Designing a minibinder against a TonB-dependent receptor

The chemical problem at this site is how to hold on to a β-sheet. Its strands offer backbone hydrogen bonds, while its face mixes small and hydrophobic side chains with acids and bases, so a partner has to match both shape and charge. Our target is a TonB-dependent hemin and ferrichrome receptor from the Klebsiella/Raoultella group, possibly just one domain of it. All structures and outcomes here are model predictions, and experiments might show different effects on binding.

Target sequence: MTVAGGDEFLRGILVYSRRDGQETENNSGTVDAYPANWHSDAFLASGIWQPNDEHKLTSTFDYYHKTNHTHYDTRDSSGNSTIGTANQTSQTRRWGLSLKDDWTPMNDYLDSVSTKIYYQHTEAHDWTYMPDSVTRRMQTVNSNYDTDTRACRPRWRKPRAATI

Starting binder, 83 residues: NDFEFYKYDGENSAVLPFSDIDLSEDDAKELIELFDEAYDAYDELADAMFDPSREDEREELQEEYDEAMEKLEDKAEEILNRN

A model of the two together, with the target as the first chain:
Amino acid sequence: MTVAGGDEFLRGILVYSRRDGQETENNSGTVDAYPANWHSDAFLASGIWQPNDEHKLTSTFDYYHKTNHTHYDTRDSSGNSTIGTANQTSQTRRWGLSLKDDWTPMNDYLDSVSTKIYYQHTEAHDWTYMPDSVTRRMQTVNSNYDTDTRACRPRWRKPRAATI
Amino acid sequence: NDFEFYKYDGENSAVLPFSDIDLSEDDAKELIELFDEAYDAYDELADAMFDPSREDEREELQEEYDEAMEKLEDKAEEILNRN
């Protein structure tokens, strides 16, 4: 008997989405439009495996990446540039992995126990080519951010008699 | 098994069930909508993380993202549990 298919039904779903966009500024007043163009790729894979009558294991993996480009140009009421131009590129990437166990113990105190563990990595990188606020010379400003998150989330339900 | 491919304002999306899954067109559309909503919420959270003037918004945006991801995962699980 093989482990892969002998005892339990494995079910899964994959979701993928690619998006491309360009924003058009339609309501600008004295400030020039801030066109942005962007693209993203997103992926999710989720699956359920029930190896026995008491445990159902659910796992979900997700991945997301987005790049966004924005151009700024500011002007006074006469149409003259006041601050100059700035170009901003933003990138963000994340992934997450979760595993959930839905356990149905056969006792008087618990109908079910749901435990989920979760890991997430998030990173973002942002750089802007713009004039310095003091010297007015052009410069590139970089920002980097990343985080890792871990969590465990147990949940449970007490036995209840069926009522209305 | 069905393979679904959805185009969405210059987007290409696919929902691919594995094994013996009953996936309707409406379920696939809802999955993609929840998927897009979750990553739109993430985009707002990510924007606030780099803006010091928006530090007060970060916790609320994190909760909105977490809720959107939970809805997405719950829908995927609902489809997976359907026999």

The binder lays a strand alongside the target's residues 12 to 18 and sets two helices across the sheet. Every mutation is in the binder, and we compare each variant with the baseline, the best design up to that point.

1. We begin with Tyr39Arg and Glu73Asp. Tyr39 rests on the target's Ala42 and Tyr64 and hydrogen-bonds to its Asp62. Glu73 lies against the target's Thr60, near that same Asp62, and forms a salt bridge with its Lys116. The modelled interface deteriorates sharply. Arg39 finds hydrogen bonds to the target's Ser17 and Ser40 but sits beside its positive Arg19, and the shorter Asp73 loses the salt bridge. Either could be costly, and we keep neither.

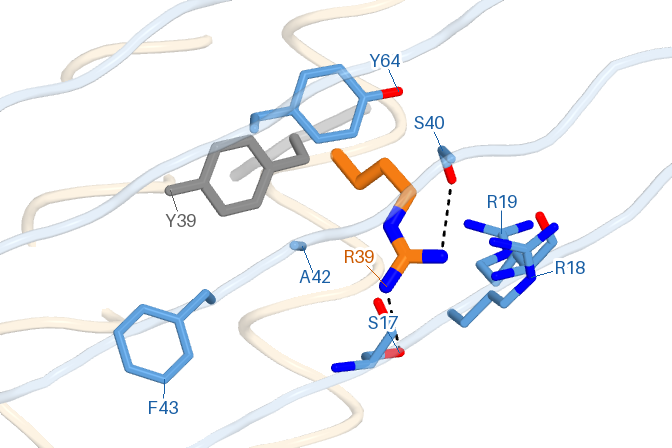
Tyr39Arg near the target's Ser17, Arg19 and Tyr64, with the old side chain gray, the new one orange and target residues blue. In every panel, a dashed line is a polar contact in that particular model; the text goes by what most predictions agree on, which may be fewer bonds.

2. Next is Glu73Tyr alone, replacing the acid that lies between the target's Asp62 and Lys116. The result is a better predicted binder and becomes the baseline. Tyr73 covers the target's Leu44, Thr60 and Ser98 and hydrogen-bonds to Asp62. Trading a repulsion for a hydrogen bond and broader packing probably outweighs the lost salt bridge.

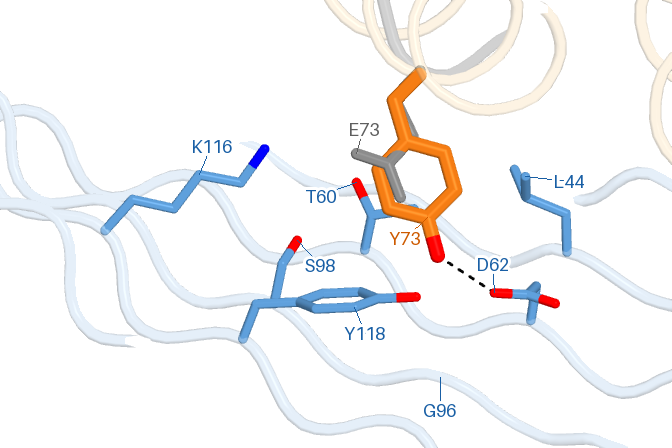
Glu73Tyr among the target's Leu44, Thr60, Asp62, Ser98 and Lys116.

3. Tyr42Gln comes with Tyr73Gln. Tyr42 lies on the target's Tyr64, Arg94 and Thr122, and Tyr73 makes the contacts we just saw. The modelled interface deteriorates, so the baseline stands. Gln42 no longer reaches Thr122, Gln73 retains only Thr60, and a backbone bond to the target's Arg18 disappears. Removing two rings together may cost too much packing.

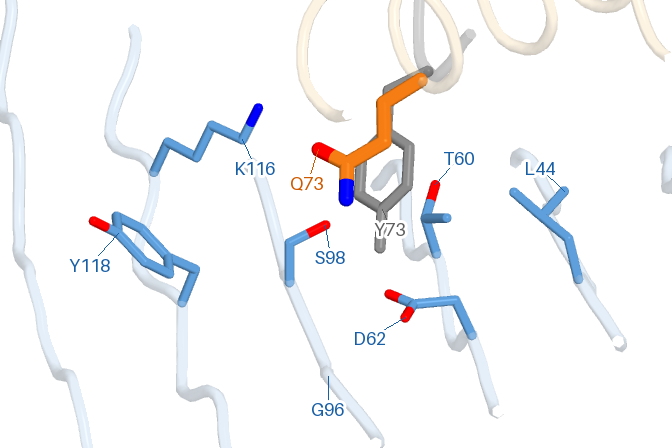
Tyr73Gln with the target's Leu44, Thr60, Asp62 and Ser98.

4. Now Tyr73Gln, again removing the ring beside the target's Asp62, is paired with Ile21Val, in a loop touching the target's Arg11. Predicted binding is about the same, and the baseline stays. Gln73 hydrogen-bonds to the target's Lys116, while Val21 adds contact with its Ile13. These may offset the lost ring, so tyrosine is not indispensable here.

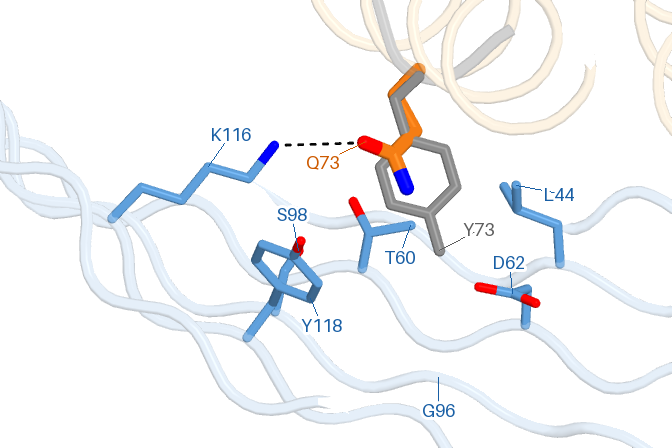
Tyr73Gln with the target's Thr60, Asp62 and Lys116.

5. Consider Ile21Leu with Phe35Thr. Ile21 touches the target's Arg11, and Phe35 spreads over its Val15, Ser17, Ala42, Phe43 and Leu44. The modelled interface holds roughly level, and we adopt neither mutation. Leu21 moves onto the target's Ile13 and Thr35 only grazes the sheet. The binder's Asp36 gains a salt bridge with the target's Arg19, which may compensate.

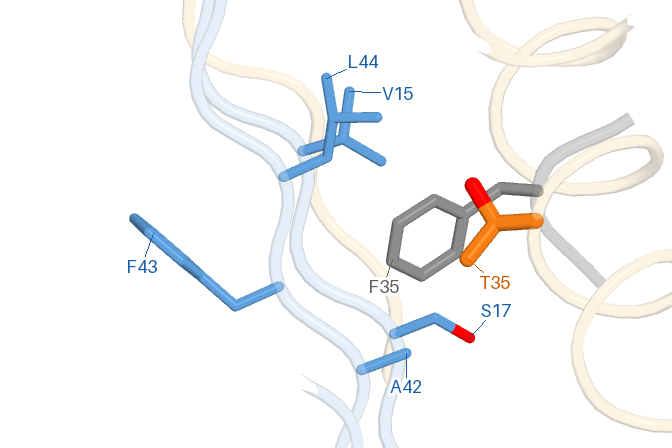
Phe35Thr over the target's Val15, Ser17, Ala42, Phe43 and Leu44.

6. Asp36Glu lengthens an acid that, in the baseline, only brushes the target's Ser17 and Arg19. The prediction hardly moves, and Asp36 stays. Glutamate makes the same marginal contacts, so the extra methylene apparently buys nothing.

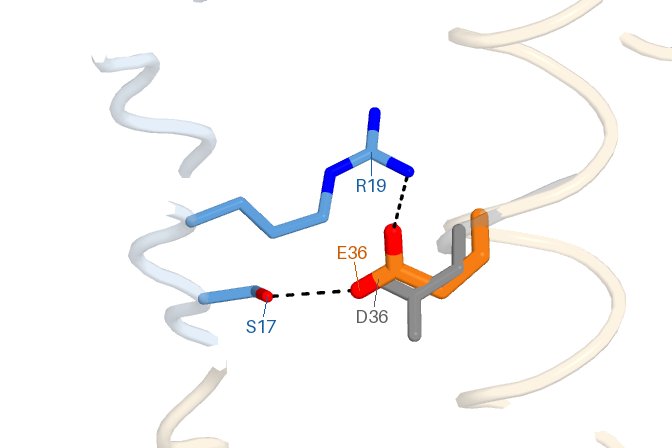
Asp36Glu beside the target's Ser17 and Arg19.

7. We turn to Phe18Ile and Glu77Thr. Phe18 pairs its backbone with the target's Gly12 and lies against Gly12 and Leu14. Glu77 touches the target's Thr58 and forms a salt bridge with its Lys100. This is a poorer predicted binder, and we drop it. Ile18 has no stable contact, and Thr77 keeps Thr58 but not the salt bridge. Glycine leaves room that a flat ring plausibly fills better, though the lost charge may matter too.

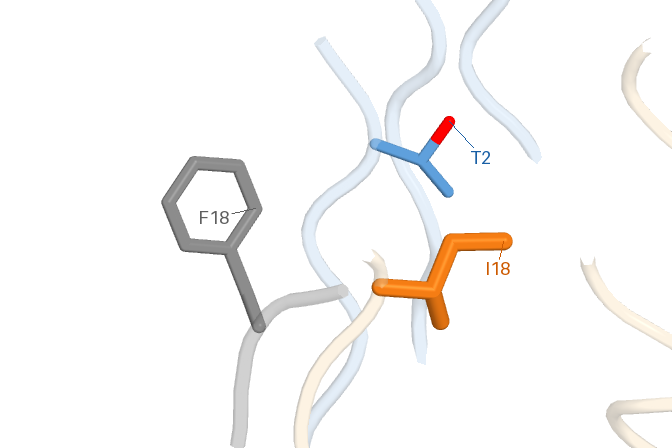
Phe18Ile, with the old binder superimposed on the new pose and the target's Thr2 drawn.

8. Val15Leu is combined with Met69Asn. The binder's Val15 sits against the target's own Val15, while Met69 just skims the target's Asp62 and Arg94. Here the modelled interface deteriorates badly, and both are discarded. The binder shifts, Leu15 loses its hold, and hydrogen bonds to the target's Ser17 and Arg18 vanish. Asn69 remains peripheral. Leucine may fit the paired strands less well than β-branched valine, but this pair cannot establish that.

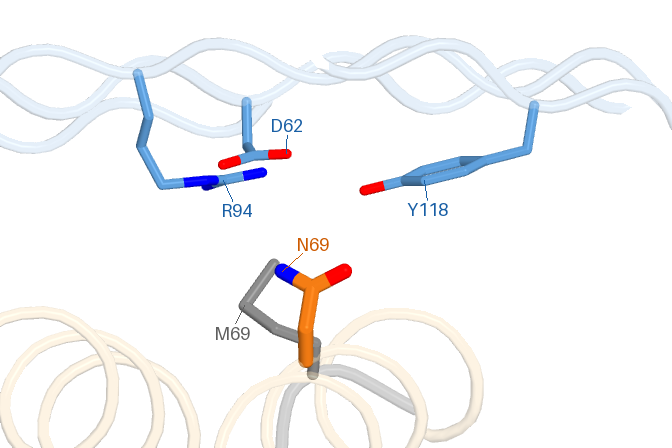
Met69Asn near the target's Asp62, Arg94 and Tyr118.

9. Take Leu16Gln with Leu31Tyr. Leu16 meets the target's Leu14 through both backbone and side chain, and Leu31 touches the target's Val15. We get a much poorer predicted binder and leave the baseline alone. Gln16 keeps the backbone bond but loses the hydrophobic contact, while Tyr31 still reaches Val15. The missing leucine pairing is one likely cause, although the bulkier tyrosine could contribute.

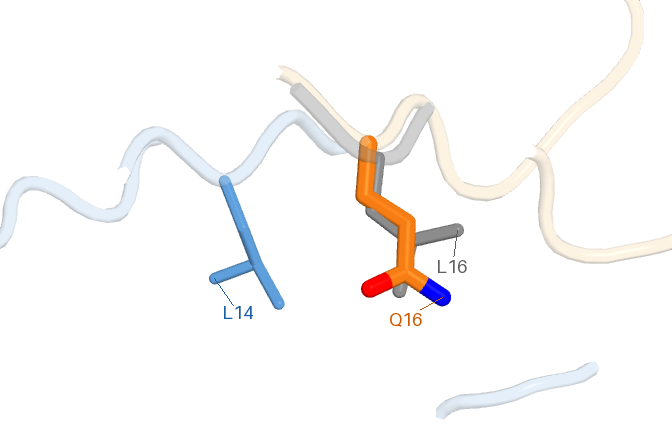
Leu16Gln opposite the target's Leu14.

10. Leu16Pro changes that same partner of the target's Leu14, along with Leu23Tyr, at a loop position with no lasting target contact. The modelled interface deteriorates, and the variant is set aside. The binder shifts, Pro16 disengages, and Tyr23 reaches the target's Thr2 and Ala4. Proline has no backbone NH to donate, which probably disrupts the strand pairing.

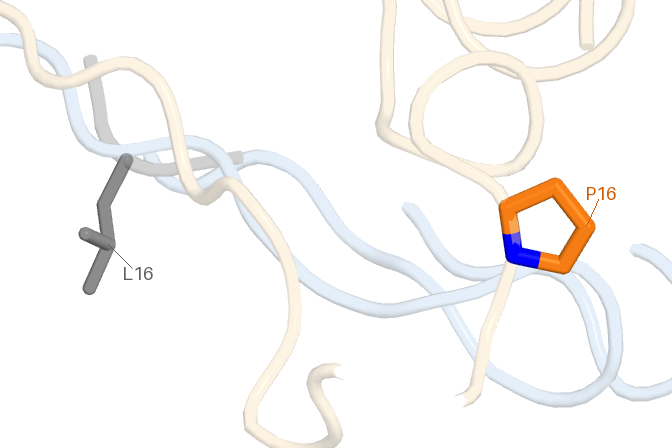
Leu16Pro, with the old binder superimposed on the new pose and no target residue near enough to draw.

11. Tyr42Gln returns, this time with Asn12Tyr. Asn12 bonds through its backbone to the target's Arg18, and Tyr42 rests on its Tyr64, Arg94 and Thr122. The modelled interface improves, and both mutations enter the baseline. The new residues preserve those contacts, while the binder's Tyr39 gains the target's Arg94 and its Tyr65 switches a hydrogen bond from the target's Gln120 to Thr122. The helices may settle more favorably, but we cannot credit either mutation alone.

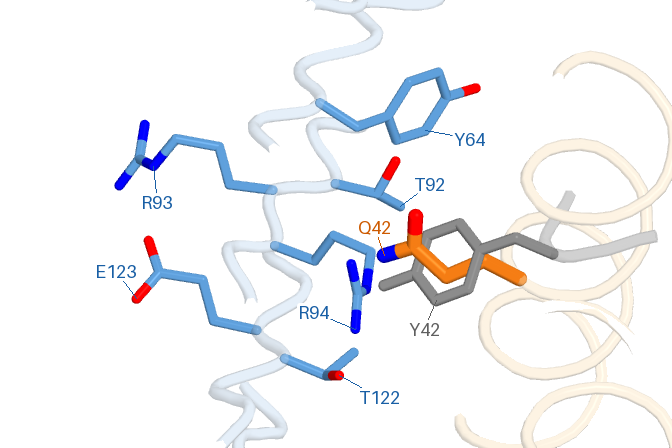
Tyr42Gln among the target's Tyr64, Thr92, Arg94 and Thr122.

12. Next come Ala14Leu and Asp40Ala. Ala14 pairs its backbone with the target's Tyr16, and Asp40 forms a salt bridge with its Arg19. This variant is a better predicted binder, and we carry both forward. Leu14 keeps the backbone bond and Ala40 lets go of the target. The binder's Tyr12 now lies against Tyr16, and both it and the binder's Ser13 hydrogen-bond to Arg19. Possibly that arginine is freed to engage the strand.

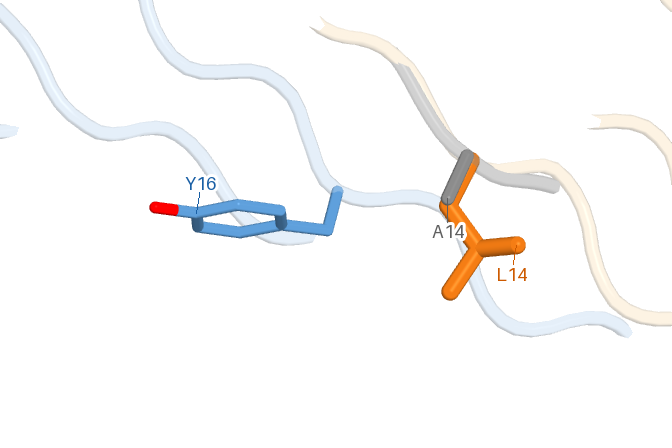
Ala14Leu opposite the target's Tyr16.

13. Leu45Val accompanies Leu72Ser. Leu45 makes only glancing contact with the target's Tyr145, whereas Leu72 sits on its Leu44. The modelled interface deteriorates steeply, so both leucines remain. Neither replacement holds a target contact. Serine probably leaves a hydrophobic spot uncovered, though either mutation might also weaken the binder's helices.

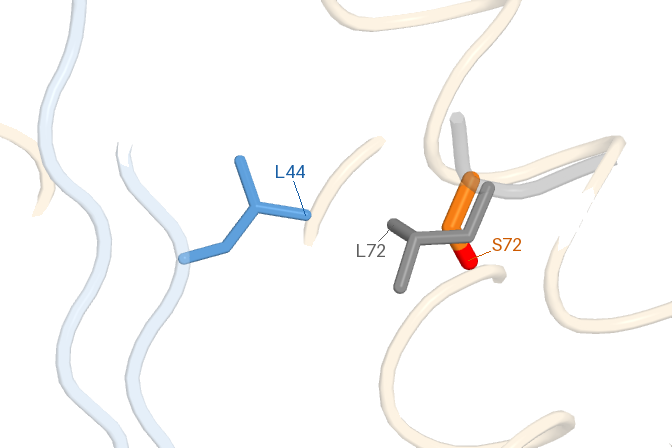
Leu72Ser beside the target's Leu44.

14. Leu14Ala reverts the residue paired with the target's Tyr16, and Phe35Ala removes the ring over its Val15, Ser17 and residues 42 to 44. Predicted binding is essentially unchanged, and we retain the baseline. Ala14 keeps the backbone bond, Ala35 loses the ring's contacts, and the binder's Gln62 gains a hydrogen bond to the target's Tyr145. As in variant 5, Phe35 seems less important than its footprint suggests.

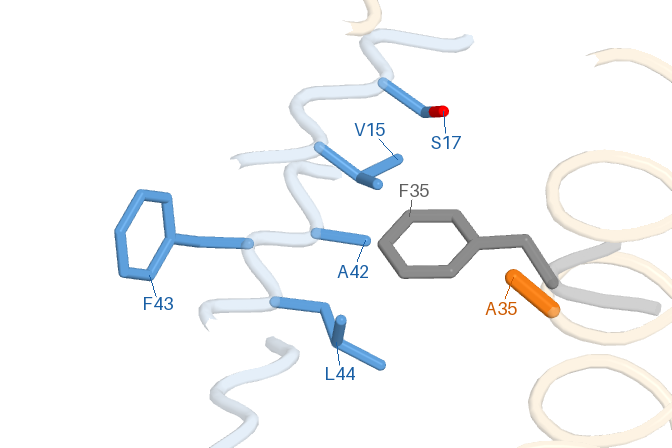
Phe35Ala over the target's Val15, Ser17, Ala42, Phe43 and Leu44.

15. Leu14Thr is joined by Tyr73Trp. Leu14 bonds to the backbone of the target's Tyr16. Tyr73 now covers the target's Thr60, Asp62, Ser98 and Tyr118, hydrogen-bonding to Asp62 and the Gly96 backbone. The outcome is a far poorer predicted binder, which we do not keep. Thr14 preserves its pairing, and Trp73 retains most contacts but loses the Gly96 bond. The binder's Phe18, Phe35 and Tyr39 each lose some packing. These modest changes do not readily explain so large a fall.

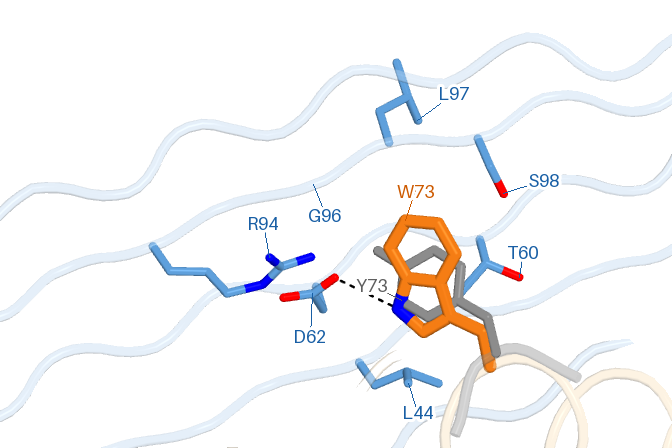
Tyr73Trp among the target's Thr60, Asp62, Gly96 and Ser98.

The best design is variant 12, carrying Asn12Tyr, Ala14Leu, Asp40Ala, Tyr42Gln and Glu73Tyr. It is a far better predicted binder than the start, with a confidently modelled interface.

Final binder: NDFEFYKYDGEYSLVLPFSDIDLSEDDAKELIELFDEAYAAQDELADAMFDPSREDEREELQEEYDEAMEKLYDKAEEILNRN

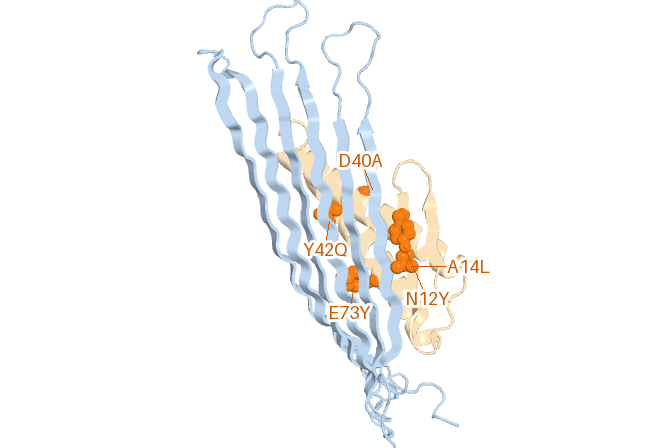
The final complex, with the target pale blue, the binder pale orange and side chains that differ from the start as orange spheres.

So what does this target want? The predictions favor an unbroken binder strand from position 12 to 18, paired with the target's backbone, with Val15 and Leu16 against its hydrophobic residues and Phe18 over its Gly12. On the helices, they favor tyrosine at 73, able to cover the sheet and donate a hydrogen bond to the target's Asp62. That is the only gain traced to a single mutation. Evidence from pairs also supports keeping Tyr39 near that aspartate, Leu72 on the target's Leu44, and an acid at 77 near its lysines. Binder positions 21, 35 and 36 look more forgiving, and position 42 can take glutamine in the right setting.

The predictions argue against an acid at binder position 73 and, less certainly, against arginine at 39, proline or a polar side chain at 16, and serine at 72. They give no reason to enlarge Tyr73 to tryptophan. Nor do they demand every salt bridge, since two of the favored steps give one up.